The target was a WYL domain-containing protein from Bacteroidota. Its binding site combined a helical face with a neighbouring stretch of strands and loops, and the binder was an antibody Fv.

Target sequence: MPFNKEASIRYMIIDSCLTDRYKPFPSIFDLMEKCEVRLGKQFSVSTIQKDIKAMKEDEELGYMAPIRYSRSEDGYYYADENYTIKKVPLNSDEIESLEFAAGIL

Starting design: VH: QVQLQESGPGLVEPSGTLSLTCAVSGGSITEDVSMTWVRQTPGTGLEWIGEIYYDGKANYNPSLKSRVTISVDKSKNQFSLKLSSVIAADTAAYYCARLIFLELFIFYWGQGTLVTVSS VL: DIQMTQSPSSLSASVGDRVSITCRASQNIYDLLNWYQQKPGKAPKLLINAATNLQSGVPSRVSGSGSGTDFTLTISSLQSEDFATYYCQQLRSTPFTFGQGTKVEIK

In silico complex, binder last:
Amino acid sequence: MPFNKEASIRYMIIDSCLTDRYKPFPSIFDLMEKCEVRLGKQFSVSTIQKDIKAMKEDEELGYMAPIRYSRSEDGYYYADENYTIKKVPLNSDEIESLEFAAGIL
Amino acid sequence: QVQLQESGPGLVEPSGTLSLTCAVSGGSITEDVSMTWVRQTPGTGLEWIGEIYYDGKANYNPSLKSRVTISVDKSKNQFSLKLSSVIAADTAAYYCARLIFLELFIFYWGQGTLVTVSS
Amino acid sequence: DIQMTQSPSSLSASVGDRVSITCRASQNIYDLLNWYQQKPGKAPKLLINAATNLQSGVPSRVSGSGSGTDFTLTISSLQSEDFATYYCQQLRSTPFTFGQGTKVEIK
């Protein structure tokens, strides 16, 4: 998968939602709204679902995040309460994306 | 590959209870999917009846809610439909289906079974 | 409830024609729309999920477009096996409602 700076920023936003202990089980729409507010553009359900799949399964990305979905809660969660992508070692592309996100914040 | 097969009586008397079972094979009933009933008549077209989740919670079409019960048996990998107080208008093809939310809302259908409400 | 309005309700076309079927949602459903083909006596067959994603084994002459409230299914060169009824379904919220269908008849 080629590096995508915008997607890397979305991964960080999704991680922030999944680690927020005051708002458990964010829905797909909660994630889309947070990305829209932070990045100033609308994202499709398909885009956010693909991001989550990449965070879970993309071996080149390397997060292998323990994201699960509860249909009855209509929401996502980390199976490991202490997980965050922020603890995964950064490569040069990830460092560049973090620098970009910091410039936006 | 996941397969869905409906079974149950094809004929039900008026005021009786329509009862169907859907057997799921090639995959498990898991927390990330919902198991669904849909029916079809020439007059009303395709109508979503309701869905059930891994934890046994169900969500029904408001139009049928007073008469419908959906149940799940995880040990048998099956789910069921009961529709009470049936009338001629409940004559339809009944389908079970599986919604996979995480695969961009893919809706996998069973083969369907015709249920006739007649004396 | 989200209402799905399909048009036309029927159409007649010749082999080789380009046909389009539209579906309008009563409110924003993002890209949460599936298209189905149904032949008599058979279950609906999923053609397209999430508005644009063509299912495996579906010919490339079939495509989907749209987002929000307006969606289109297109068959670029109609074949005899495309004689069927086509349905859309919204997956935004329960009840997951369907369009009333479009019957495609081969002249």

Residues are numbered sequentially along each chain, rather than by an antibody scheme. Those marked heavy or light belong to the binder, and the rest to the target. All structures and binding outcomes here were predicted by computer, not measured.

The first step was light D31I, in CDR-L1. The aspartate packed against V45 and hydrogen-bonded to S46 and to the backbone of both residues. The mutation was predicted to be highly detrimental to binding, and no reliable pose emerged. Isoleucine has no side-chain acceptor, so it probably left those polar groups unpartnered.

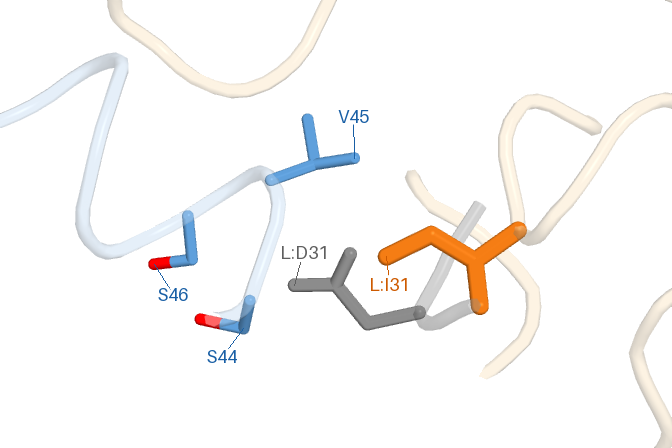
Light D31I beside S44, V45 and S46, with the old side chain gray, the new one orange and target residues blue. The close-ups each come from a single predicted structure, whose polar contacts are dashed; only those that persist from model to model count as bonds in the text.

The second step, light D31F, put an aromatic ring in place of the same hydrogen-bonding aspartate. This variant fell far short of the starting design in predicted binding and could not be placed with confidence. A larger surface for packing on V45 apparently could not replace the hydrogen bonds.

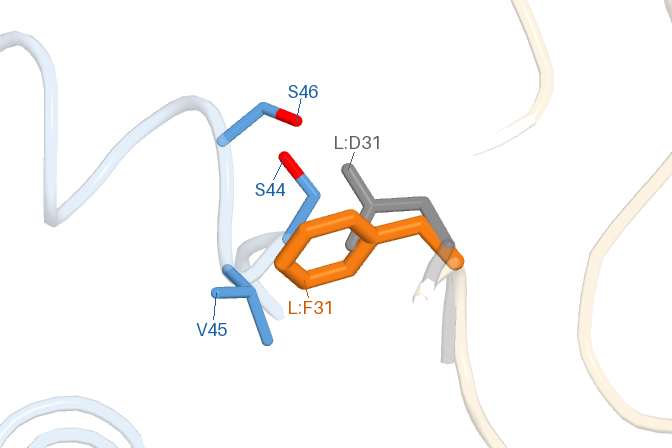
Light D31F laid onto the earlier design's pose, near S44, V45 and S46.

The third step, light D31V, tried a smaller hydrophobic residue against V45 and S46. Computed affinity declined steeply, again without a dependable pose. Since valine is close to aspartate in size, lost polarity was a likelier cause than bulk. Carboxylates suit the start of a helix, where backbone NH groups lie exposed.

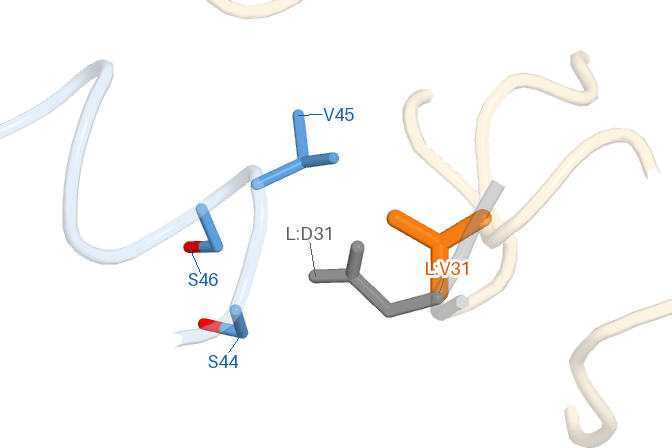
Light D31V near S44, V45 and S46.

The fourth step combined heavy S34D, D55Q and F105Q. Heavy S34 had rested against R71, heavy D55 had hydrogen-bonded to S72, and heavy F105 had grazed V45 and Q49. Predicted affinity decreased sharply. Heavy D34 formed a salt bridge with R71, but heavy Q55 lost S72 and heavy Q105 only brushed Q49. Backbone hydrogen bonds to R71 and Q49 also disappeared, while heavy E103 came near both K56 and the like-charged E57. The new salt bridges apparently did not offset this disruption, though no single mutation could be blamed.

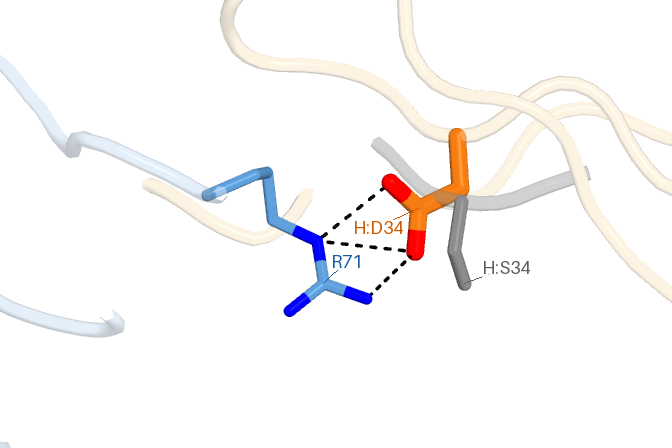
Heavy S34D beside R71.

The fifth step, light Y30Q, removed a CDR-L1 ring that lay against F29 and M32. The model made this strongly unfavorable for binding. The glutamine packed on V45 instead, suggesting that leaving the hydrophobic F29 and M32 patch uncovered was costly.

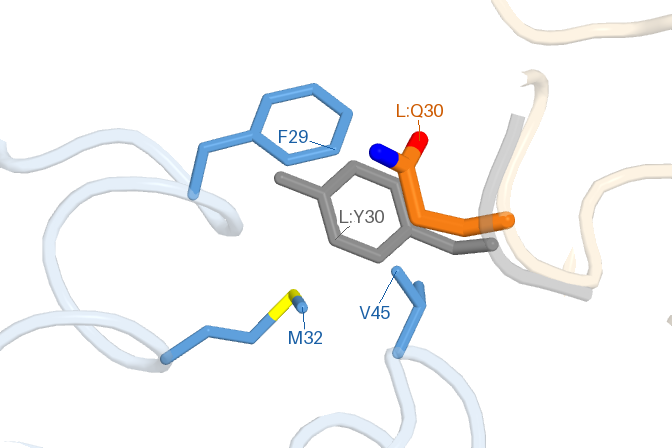
Light Y30Q with F29, M32 and V45.

The sixth step joined heavy F101Q and L102G, in CDR-H3, with light D31Y. Heavy F101 had contacted I28, Y69 and Y76 and made a backbone hydrogen bond to Q49. Heavy L102 had touched both tyrosines, and light D31 had held V45 and S46. The variant was predicted to bind far more weakly, and its pose was uncertain. Losing the light-chain aspartate might alone have explained this, so little could be concluded about the heavy-chain mutations.

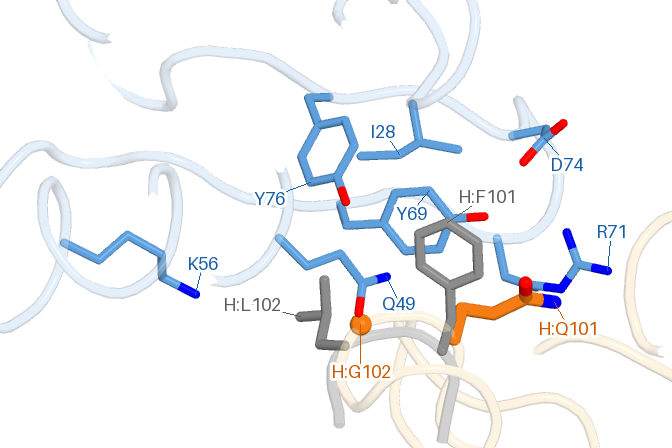
Heavy F101Q and L102G laid onto the earlier design's pose, among I28, Q49, K56, Y69, R71, D74 and Y76.

The seventh step was light F96A, at a CDR-L3 residue that only skimmed R71. Modelled affinity dropped greatly. The alanine made no lasting target contact, but so small a change did not explain the result. The ring may have supported the loops where the heavy and light chains meet.

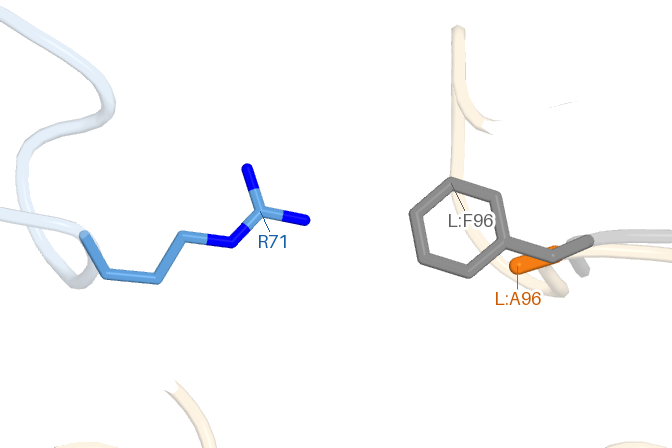
Light F96A near R71.

The eighth step, light L32A, shortened a CDR-L1 side chain that packed against F29 and V45. Predicted affinity increased, and this became the best design so far. The alanine kept F29 and gave up V45, while heavy F101 reached F29 and heavy E31 gained packing on S70 and Y77. The smaller residue probably let the rest of the binder settle closer.

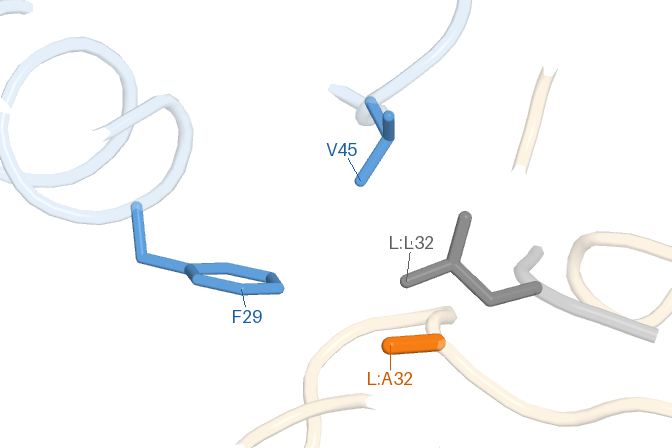
Light L32A beside F29 and V45.

The ninth step, heavy L102E, introduced a charge where leucine lay against Y69 and Y76. The mutation was predicted to benefit binding and was carried forward. Glutamate retained both tyrosine contacts, and its backbone hydrogen-bonded to Q49. Its methylene groups could plausibly pack as leucine had, while nearby K56 may have suited its charge, although no salt bridge was seen.

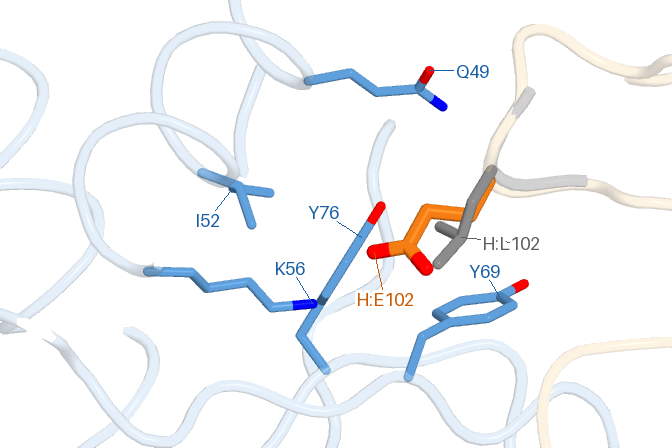
Heavy L102E among Q49, I52, K56, Y69 and Y76.

The tenth step was heavy A58T, at a CDR-H2 position with no persistent target contact. The variant roughly matched the best design so far in computed binding and was not kept. Threonine likewise stayed clear of the target, and a new salt bridge between heavy K57 and E73 brought no evident gain.

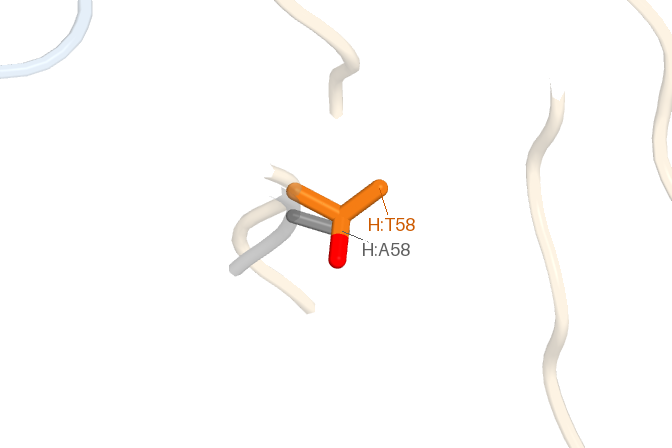
Heavy A58T, with no target residue close enough to be drawn.

The eleventh step combined heavy Y53N and D55N with light L91E. In CDR-H2, heavy Y53 had covered R71 and S72, and heavy D55 had hydrogen-bonded to S72, while light L91 had just reached F29. Predicted affinity declined severely, leaving no trustworthy pose. Weaker contact with the R71 loop or a charge beside hydrophobic F29 could each have contributed.

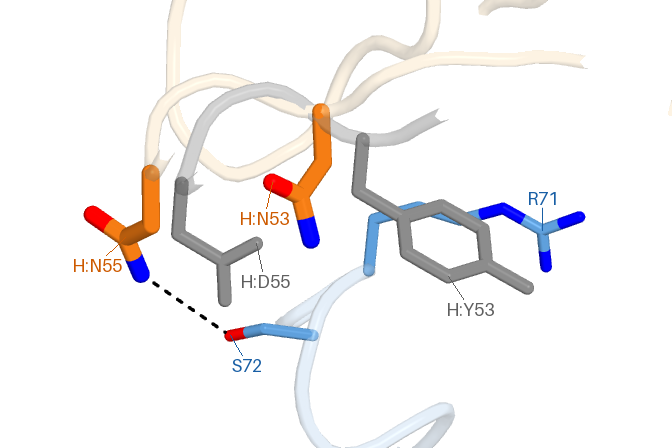
Heavy Y53N and D55N beside R71 and S72.

The twelfth step, heavy F101Y, added a hydroxyl to a ring that now packed on F29, Y69 and R71, with a backbone hydrogen bond to Q49. Computed affinity was maintained, and the phenylalanine stayed. Tyrosine exchanged F29 for I28 and preserved the other contacts. Its hydroxyl found no partner on the target, consistent with an even trade.

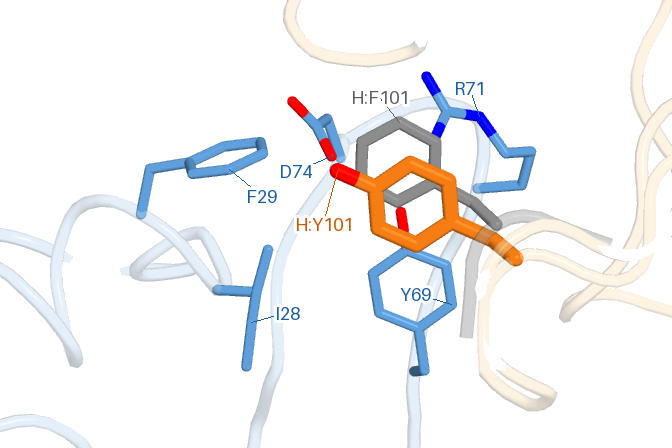
Heavy F101Y among I28, F29, Y69, R71 and D74.

The thirteenth step made heavy F105Q by itself, at a CDR-H3 ring that by then sat against F29 and V45. This was predicted to be detrimental relative to the best design so far. Glutamine lost F29 and scarcely reached V45, probably because a flexible polar side chain covered this hydrophobic surface less well.

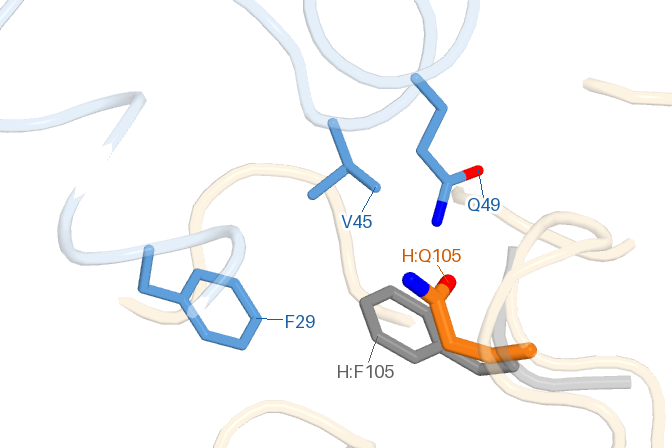
Heavy F105Q near F29, V45 and Q49.

The fourteenth step brought together heavy I29F, L99F and F101V. Heavy I29, in CDR-H1, had no regular target contact, heavy L99 lightly touched R71, and heavy F101 packed on F29, Y69 and R71. The variant outperformed the best design so far in predicted binding, and all three mutations were kept. Heavy F99 now packed on R71, while heavy F29 stayed off the target. Heavy V101 gave up the target's F29 but retained Y69, R71 and its backbone bond to Q49, although heavy E102 lost its own bond to Q49. An aromatic ring suits arginine's flat, charged group and may have helped, but the mutations were not tested separately.

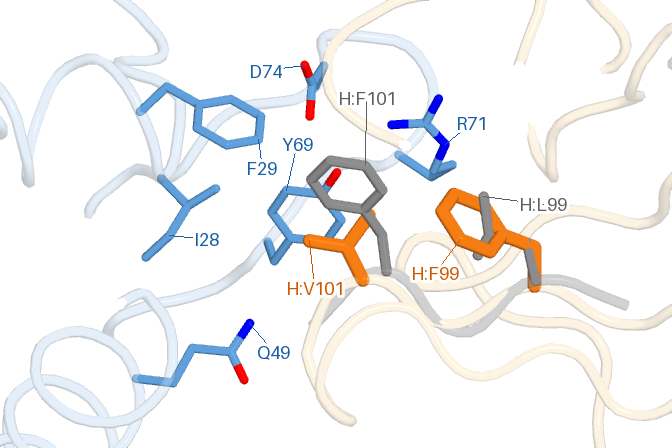
Heavy F101V and L99F among I28, F29, Q49, Y69, R71 and D74.

The fifteenth step, light Y30R, returned to the tyrosine covering F29 and M32. Modelled affinity held steady, and the mutation was not adopted. Unlike glutamine earlier, arginine preserved both contacts, and it added a salt bridge with E36. Covering the patch therefore seemed to matter more than having an aromatic ring.

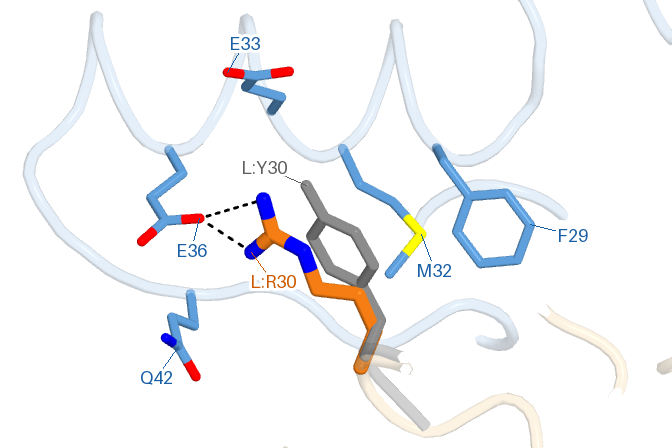
Light Y30R with F29, M32, E33, E36 and Q42.

The sixteenth step was light R92V, at a CDR-L3 residue resting on F29. Predicted affinity was essentially unchanged, so the arginine remained. Valine also packed on F29, and light Y30 gained a hydrogen bond and packing with E33. The position appeared to supply nonpolar contact, with little need for charge.

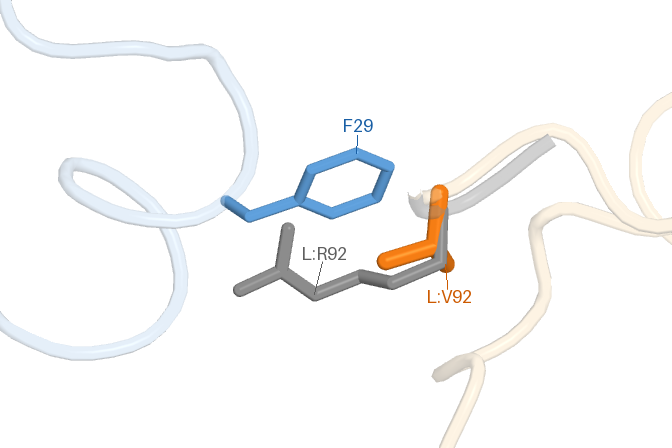
Light R92V beside F29.

The seventeenth step combined heavy Y53I, F99H and L104D. Heavy Y53 had packed on R71 and S72, heavy F99 on R71, and heavy L104 on V45 and S46, with a backbone hydrogen bond to Q49. The combination was predicted to harm binding greatly and was discarded. Heavy I53 kept only R71, heavy H99 lost contact, and heavy D104 hydrogen-bonded to S46 but released V45 and Q49. The bond from heavy D55 to S72 also vanished. New polar contacts, including a salt bridge from heavy E102 to K56, apparently could not repay these shared losses.

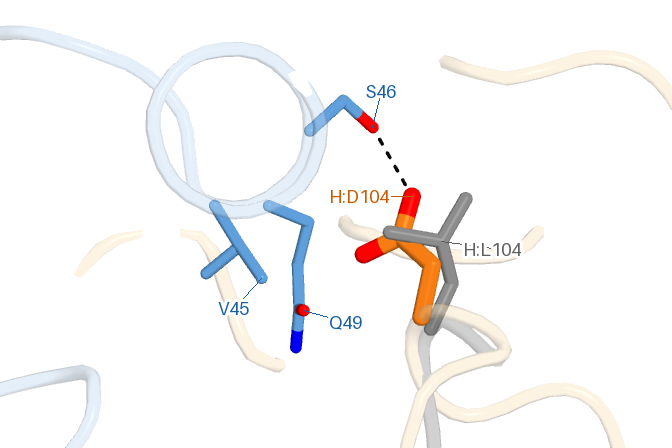
Heavy L104D near V45, S46 and Q49.

The best design overall came from the fourteenth step. It carried light L32A and heavy I29F, L99F, F101V and L102E, had a confidently modelled interface, and was predicted to bind far better than the starting design.

Final design: VH: QVQLQESGPGLVEPSGTLSLTCAVSGGSFTEDVSMTWVRQTPGTGLEWIGEIYYDGKANYNPSLKSRVTISVDKSKNQFSLKLSSVIAADTAAYYCARFIVEELFIFYWGQGTLVTVSS VL: DIQMTQSPSSLSASVGDRVSITCRASQNIYDALNWYQQKPGKAPKLLINAATNLQSGVPSRVSGSGSGTDFTLTISSLQSEDFATYYCQQLRSTPFTFGQGTKVEIK

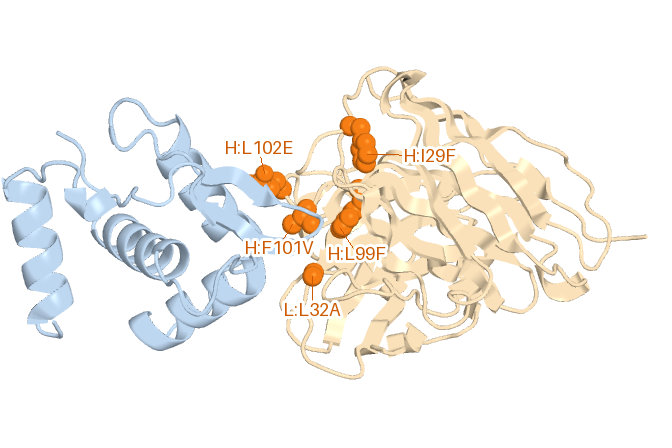
The final complex, with the target pale blue, the binder pale orange and side chains that differ from the start as orange spheres.

On the helical face, the predictions favored aspartate at light 31 to hydrogen-bond at the start of the V45 helix, with hydrophobic cover alongside. That cover came from tyrosine or arginine at light 30 over F29 and M32, phenylalanine at heavy 105 over F29 and V45, and a small alanine at light 32. Light 92 accepted arginine or valine.

Across the strands and loops, the favored design surrounded R71 with heavy Y53, F99 and V101, a salt bridge from heavy E51 and a backbone bond from heavy E31. Heavy D55 bonded to S72, glutamate was preferred to leucine at heavy 102 against Y69 and Y76, and the backbones of heavy 101 and 104 held Q49. These contacts were not all tested individually.

The predictions argued against hydrophobic residues at light 31, glutamine at light 30 or heavy 105, and trimming light F96 to alanine. They also gave little support to adding salt bridges at the expense of existing packing and backbone hydrogen bonds.